Student: This site on a rhomboid family intramembrane serine protease combines greasy helices, polar loops and a charged rim. How does a 92-residue minibinder satisfy all three?

The target sequence is: MLSIICIVLCTWHVGFYPGCPWQNHILYSFFHANGFHLSVNLLVLWQIKNYMKPVTSLAVASVASLLPMYVSQPTMGLSGFLFASFGLMWGKTGRWKEALKKAMPFILFTMILSNVNGLLHLYCFVLGYIVAYCINNIKNR

The starting binder is: LLKSAARRAKVVKAYLQNDDMSVEAFVRKVLAENGVTDEDDIEEAIETIEDDYEEELEKLMFDLFLGQVALSKYAKAQVAAGNPELGNYQYA

Backbone model:
């Protein structure tokens, strides 16, 4: 389902930027700049398709796009959703020191890569982590 | 019970596909179903599964990370080749 939606939308360019229509903060996850961008994201999506909560990850990625960041160009693509999904998965243990040690270096390295919105990745992961941590504390009651 | 790496991998995979509860709650459920009640054994199993779960997440995140590196290199190569509009987006 999600992969098909991204493939169908791969020729359209909808991203978020300051002053954009509010819908872009939700829709940006489904659009990609080119076929290589889409292919890279779909490969990872396929690897975790059975492990994720898509509605929750999309909500996290949408909220993350509203947080303060330097955005000189429109941002689009699924990787914010993917980092949110990993944040949700990491948050289930509550072992935040291990997340800092093992997961955070990957995210921080994306912040120095040209043309990659690494700050969005950080926001998505951290928000996803917090959501999962909170949900699991409620369920463990 | 969880001395075998193959058994641990099966538990981690089952947990990844069943995510309505914490790792601890899931491990306690699995061990109770197999008659394990010693709290010290249960706590050791929880930590072991948490370690293995996080290791699996690390492997999957490495693939996501490699994709981001490849995208950055692709964008830079396209700009250098005279296609600067491929640098007009921030990739996510």
């Amino acid at each position: 389902m999600l992969s098909i939606i991204c493939i169908v939308l791969c020729t359209w360019h909808v991203g978020f930027y300051p002053g954009c229509p509010w819908q872009n903060h939700i829709l940006y996850s489904f659009f990609h700049a080119n076929g290589f961008h889409l292919s890279v994201n779909l490969l990872v999506l396929w690897q975790i398709k059975n492990y994720m909560k898509p509605v929750t990850s999309l909500a996290v990625a949408s909220v993350a796009s509203l947080l303060p960041m330097y955005v000189s160009q429109p941002t689009m693509g699924l990787s914010g959703f993917l980092f949110a999904s990993f944040g949700l998965m990491w948050g289930k243990t509550g072992r935040w020191k291990e997340a800092l040690k093992k997961a955070m270096p990957f995210i921080l390295f994306t912040m120095i890569l040209s043309n990659v919105n690494g700050l969005l990745h950080l926001y998505c992961f951290v928000l996803g982590y917090i959501v999962a941590y909170c949900i699991n504390n409620i369920k463990n009651r | 019970l969880l001395k075998s790496a193959a058994r641990r991998a099966k538990v981690v995979k089952a947990y990844l596909q069943n995510d309505d509860m914490s790792v601890e709650a899931f491990v306690r459920k699995v061990l109770a179903e197999n008659g394990v009640t010693d709290e010290d054994d249960i706590e050791e199993a929880i930590e072991t599964i948490e370690d293995d779960y996080e290791e699996e997440l690390e492997k999957l995140m490495f693939d996501l990370f490699l994709g981001q590196v490849a995208l950055s290199k692709y964008a830079k190569a396209q700009v250098a080749a005279g296609n600067p509009e491929l640098g007009n987006y921030q990739y996510a």

Tutor: It lays its long third helix across the target's hydrophobic face, brings acidic residues to the basic rim, and runs its tail along the loops. All structures and binding effects here come from evaluating computer-modelled interfaces, not from measurement.

Student: The starting binder is our first baseline. What does L57V/Y91F do to it?

Tutor: L57, in helix 3, rests on target M89 and W90. Y91, in the tail, touches target A33 and H37 and hydrogen-bonds to N34. Predicted affinity is about the same, so the baseline stays. V57 keeps its partners and adds target F86. F91 loses the N34 bond but retains its packing and backbone bonds, suggesting the hydroxyl is dispensable.

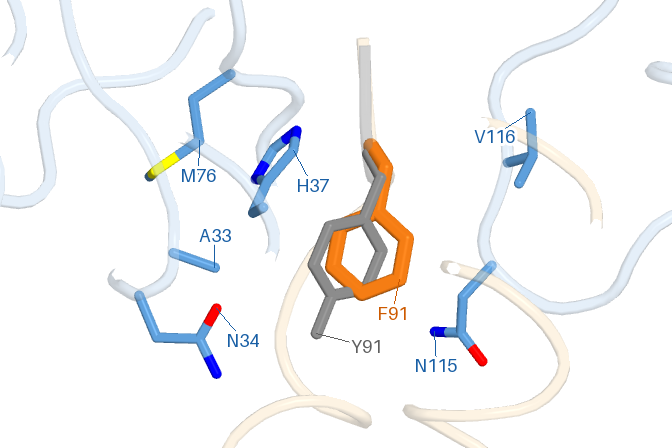
Y91F beside target A33, N34 and H37, with the old side chain gray, the new one orange and target residues blue. Throughout, dashed lines are the polar contacts of just the one model drawn; the text follows the consensus of the predictions, so the two can differ.

Student: What about M61F/F65I/Q90H?

Tutor: In helix 3, M61 sits among target F83, F86, W90 and their hydrophobic neighbours, while F65 touches F106 and F109. The tail's Q90 pairs its backbone with target P74 and M76. The step leaves predicted affinity roughly level. F61 fills much the same pocket, I65 meets target F83 and F106, and H90 keeps the pairing. This face probably accepts several greasy shapes.

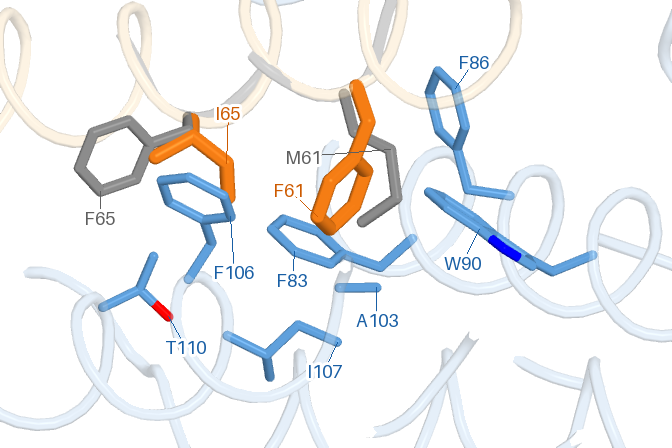
M61F and F65I among target F83, F86, W90 and F106.

Student: And Q17E/D63S?

Tutor: Q17, in helix 1, lies against target Y51, and D63, in helix 3, touches and hydrogen-bonds to target Q47. Predicted affinity increases, making this the baseline. E17 also reaches target N50, and S63 keeps the Q47 bond. Serine may offer that bond without the cost of a charge beside a greasy surface, though either mutation could be responsible.

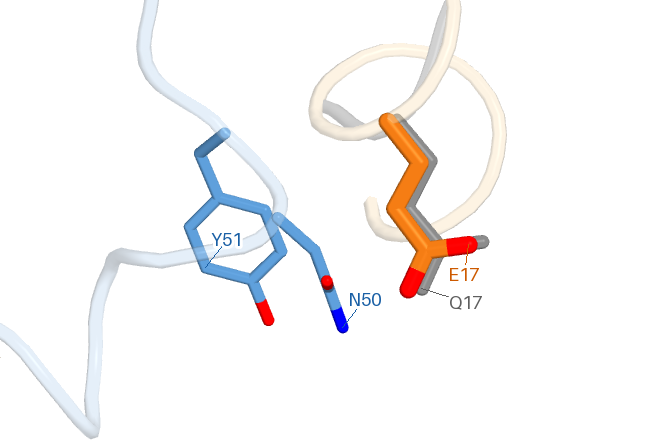
Q17E next to target N50 and Y51.

Student: How does D19P/E50A fare?

Tutor: Loop residue D19 forms a salt bridge with target K53 and a backbone bond to K92. E50, in helix 3, pairs with target R95. Here predicted affinity increases, and both mutations carry forward. P19 only grazes K92, A50 still touches R95, and binder D20 takes over K53. Binder Y15 gains hydrogen bonds to K92, but the contacts don't clearly explain a gain from removing these acids.

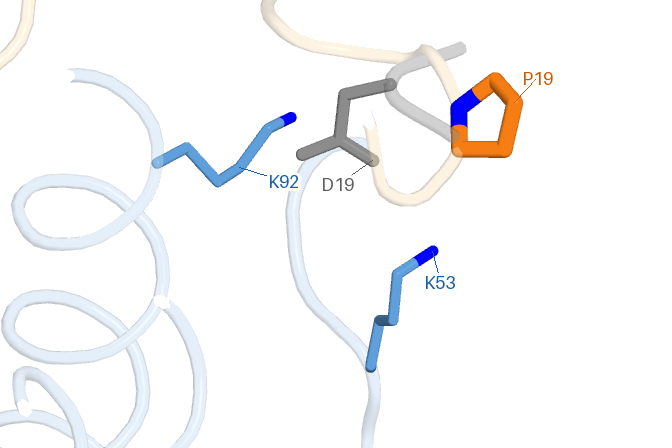
D19P near target K53 and K92.

Student: What happens with E54Y/L57F/Y91T?

Tutor: E54, in helix 3, touches target W90, hydrogen-bonds to T93 and forms a salt bridge with R95. L57 lies on target M89 and W90, and Y91 on A33 and H37. Predicted affinity decreases, so the step is dropped. Y54 hydrogen-bonds to R95 but loses the salt bridge and the T93 bond. F57 adds target F86, while T91 keeps its backbone pairing but leaves A33 and N34. Losing the acid or the tail's ring may be the cost, though crowding at 57 is also possible.

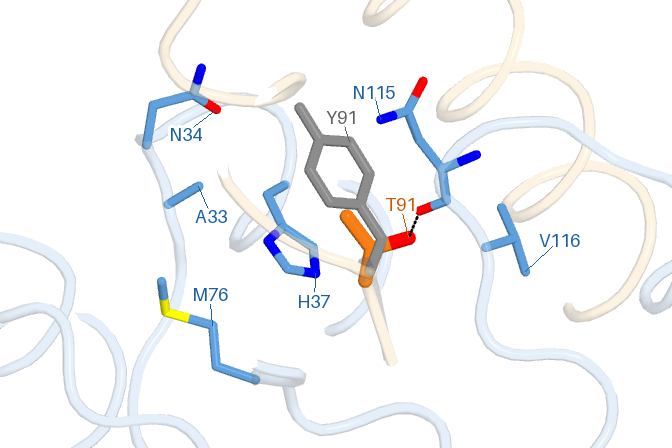
Y91T with target A33, N34, H37 and N115.

Student: What comes of M21H/A92Y?

Tutor: M21, in a loop, makes a backbone bond to target N136. A92, the last residue, nestles against target G77, its backbone bonding to H37, N41, M76, L78 and S79. Predicted affinity decreases sharply, and the baseline stands. Y92 keeps only the S79 bond, binder Q90 loses its pairing with M76, and H21 makes only glancing contacts. A bulky ring probably cannot fit where alanine does and displaces the tail, although M21H may contribute.

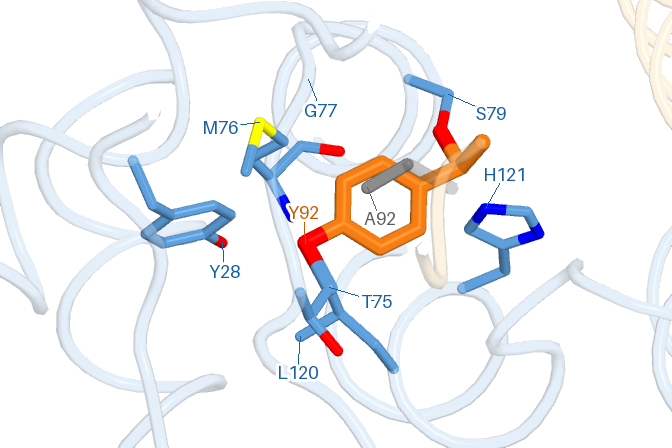
A92Y beside target M76, G77, S79 and H121.

Student: What about L16F/D51K?

Tutor: L16, in helix 1, touches target Y51, and D51, in helix 3, forms a salt bridge with target R95. There is little change in predicted affinity. F16 stays on Y51, while K51 hardly reaches R95. Since even charge reversal is tolerated in this pair, that bridge seems to matter little.

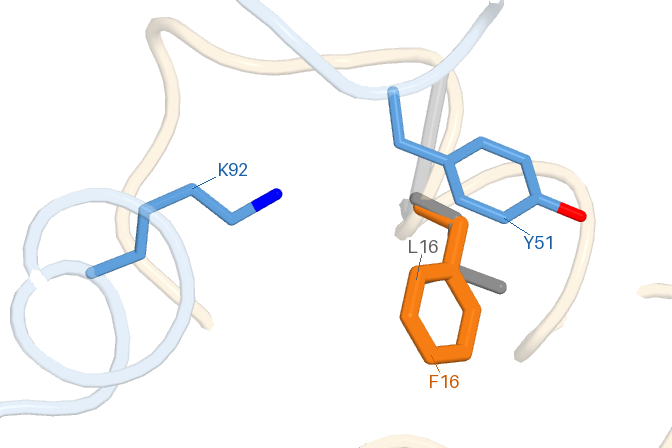
L16F near target Y51 and K92.

Student: And S22Q/L64H?

Tutor: Loop residue S22 bonds to the backbone of target R141. L64, in helix 3, sits against target V44, L82, F83 and F86. Predicted affinity holds about steady. Q22 shifts to target T93 and N136. H64 keeps leucine's neighbours and adds a hydrogen bond to target S79, which may offset the cost of burying a polar ring.

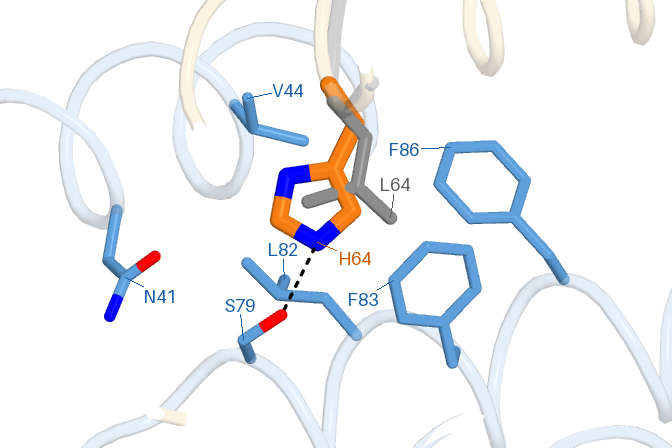
L64H among target V44, S79, L82, F83 and F86.

Student: What does G87A/Q90N do?

Tutor: G87, in helix 4, makes a backbone bond to target N115. Q90 touches target T75 and N115 alongside its backbone pairing. The predicted affinity stays close to the baseline's. Both new residues add hydrogen bonds to target Q73, and the pairing persists. The extra bonds may merely replace bonds to water.

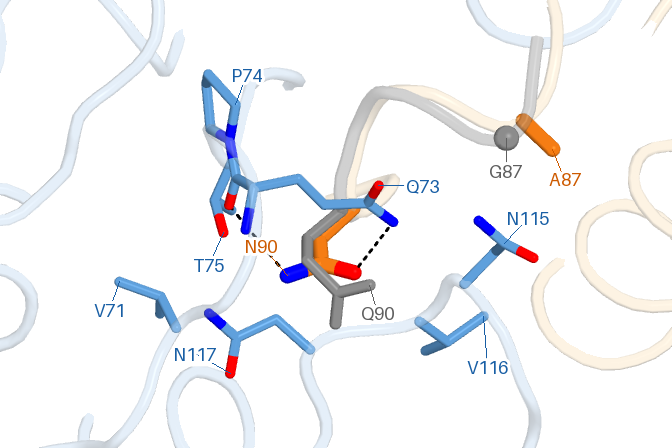
Q90N and G87A near target Q73, T75 and N115.

Student: How about S22Q/E58K/Q90V?

Tutor: S22 bonds to target R141, E58 in helix 3 lies against target K102 and F106, and Q90 touches target T75 and N115. Again, predicted affinity hardly moves. Q22 bonds to target N137, K58 retains only K102, and V90 meets target V71, V116 and N117. The backbone pairing at 90 survives, and probably matters more than the side chain.

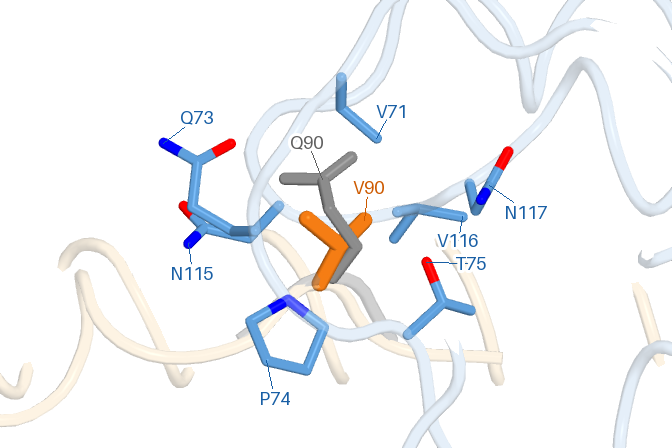
Q90V beside target V71, P74, V116 and N117.

Student: What follows from E17R/L86Y?

Tutor: E17 rests on target Y51, and L86, in helix 4, on target N34. Predicted affinity is essentially unchanged. R17 moves to target N50, and Y86 stays on N34. A negative charge at 17 therefore looks unnecessary, which hints that D63S matters more in the earlier pair.

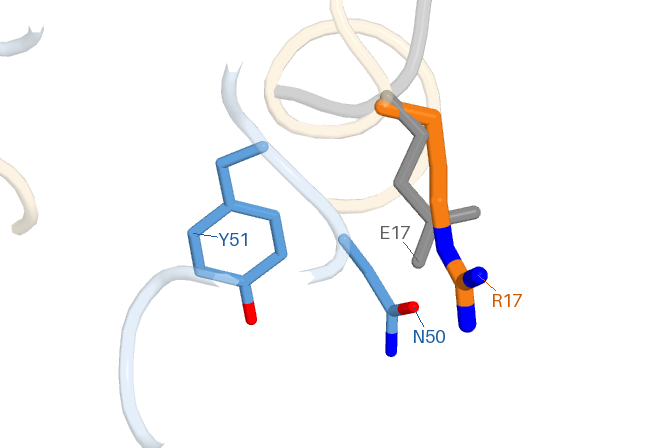
E17R next to target N50 and Y51.

Student: And P19E/K76T?

Tutor: P19 just brushes target K92, while K76, in helix 3, touches target S114. This makes no clear difference to predicted affinity. E19 forms a backbone bond to K92, and T76 nearly loses S114. Proline's rigidity is apparently not essential in this loop.

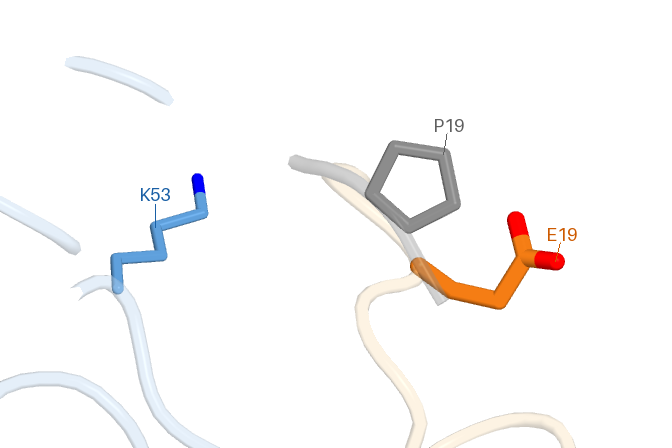
P19E near target K53.

Student: What about A81K/Q90N?

Tutor: A81, in helix 3, has no lasting contact with the target, and Q90 lies along target P74 to M76. Predicted affinity remains about where it was. K81 also finds no stable partner, while N90 hydrogen-bonds to target Q73 and T75. Once more, added polar contacts here seem to bring little.

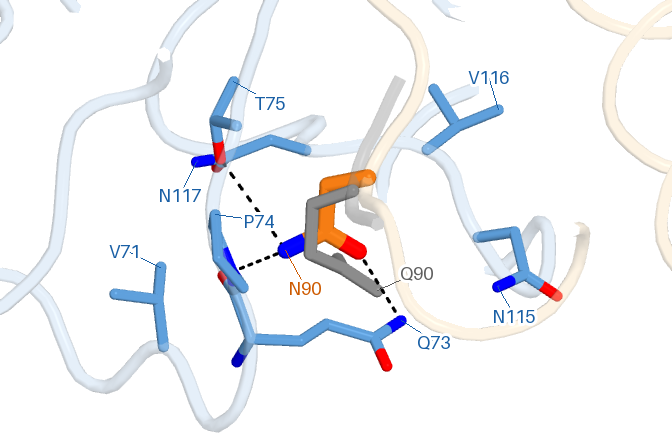
Q90N with target Q73, T75, N115 and N117.

Student: How does Y15A/A50E/A75V turn out?

Tutor: Y15, in helix 1, leans on and hydrogen-bonds to target K92. A50 touches target R95, and A75, further along helix 3, touches target N115. Predicted affinity increases, and this becomes the baseline. A15 keeps its backbone bond to K92, and V75 offers N115 a larger surface. E50 restores the R95 salt bridge and touches target T93. That bridge may help, but position 50 changes in both directions in favorable steps, so the accompanying mutations could explain the gains.

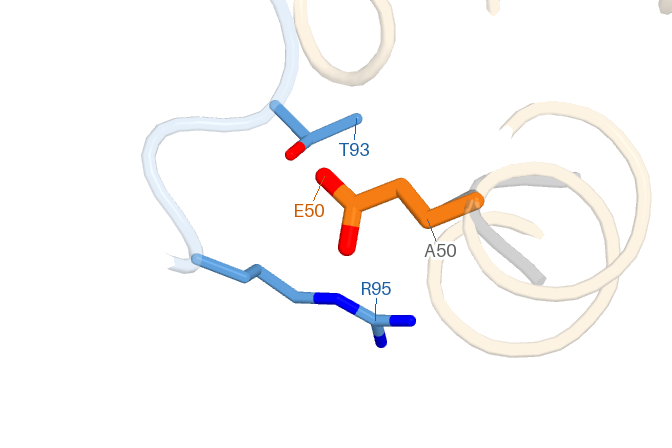
A50E beside target T93 and R95.

Student: What does P19L/L60M do?

Tutor: P19 now touches target K53, and L60, in helix 3, sits against target I48, Y51 and F86. Predicted affinity is comparable to the baseline's. L19 spreads over target Y51, M52 and K53, and M60 trades I48 for Q47. Binder D20 loses its salt bridges, so gains and losses may cancel.

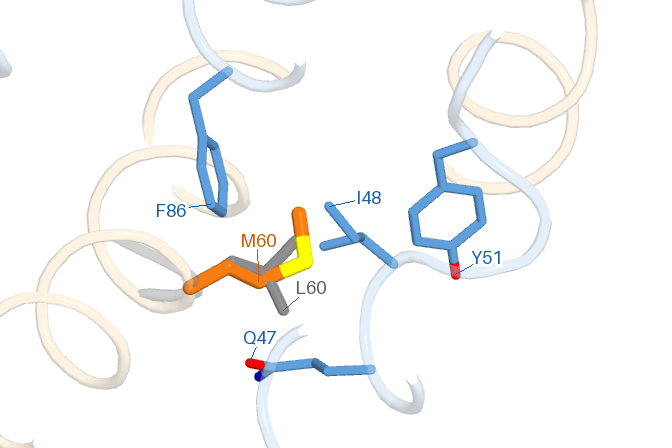
L60M among target Q47, I48, Y51 and F86.

Student: And A70Y/S72F?

Tutor: Both sit in helix 3, with A70 against target F36, and S72 touching target L113 and bonding to the backbone of S114. No real shift in predicted affinity results. Y70 stays on F36, and F72 lies on L113 and S114 without the hydrogen bond. The rings reach no new partners, which may be why their bulk adds nothing.

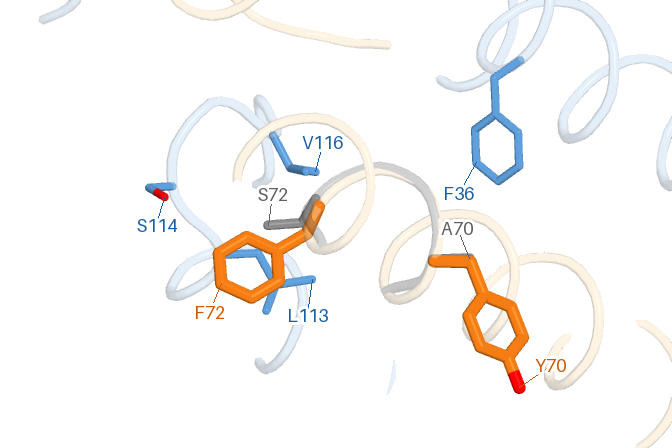
S72F and A70Y near target F36, L113 and S114.

Student: Which design is best overall?

Tutor: The baseline set by Y15A/A50E/A75V, whose predicted affinity is far above the start's and whose interface is modelled with confidence. With position 50 back to glutamate, its net mutations are Y15A/Q17E/D19P/D63S/A75V.

Its sequence is: LLKSAARRAKVVKAALENPDMSVEAFVRKVLAENGVTDEDDIEEAIETIEDDYEEELEKLMFSLFLGQVALSKYVKAQVAAGNPELGNYQYA

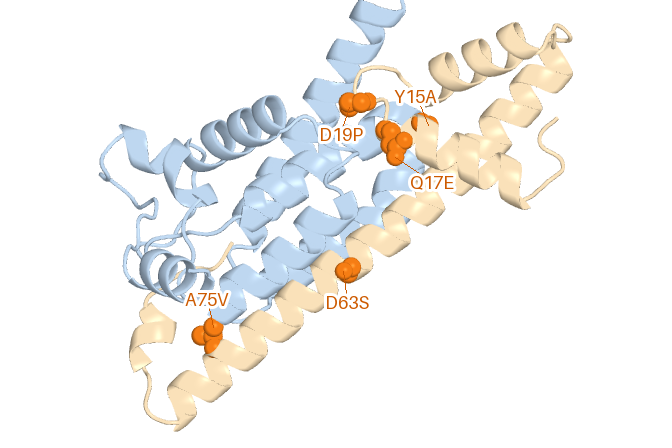
The final complex, with the target pale blue, the binder pale orange and side chains that differ from the start as orange spheres.

Student: So what does this target want from a binder?

Tutor: The predictions favor a hydrophobic stripe at binder positions 57, 60, 61, 64 and 65, covering target F83, F86, W90 and F106. Several shapes are tolerated, even histidine at 64 with a hydrogen-bond partner nearby. Beside the stripe, a small neutral residue such as S63 appears to suit target Q47. At the rim, the best design keeps E50 and E54 against target R95, while the charges at binder 17, 51 and 58 look negotiable.

They also favor a tail, positions 89 to 92, held to the target's loops by its backbone. Position 90 accepts varied side chains, 91 is probably best kept aromatic, and 92 small. Because the mutations come in groups, these assignments are inferences. Extra hydrogen bonds at 90 and rings at 70 and 72 bring no predicted benefit. The changes to avoid are replacing the acid at 54 together with the ring at 91 and, above all, putting bulk at 92.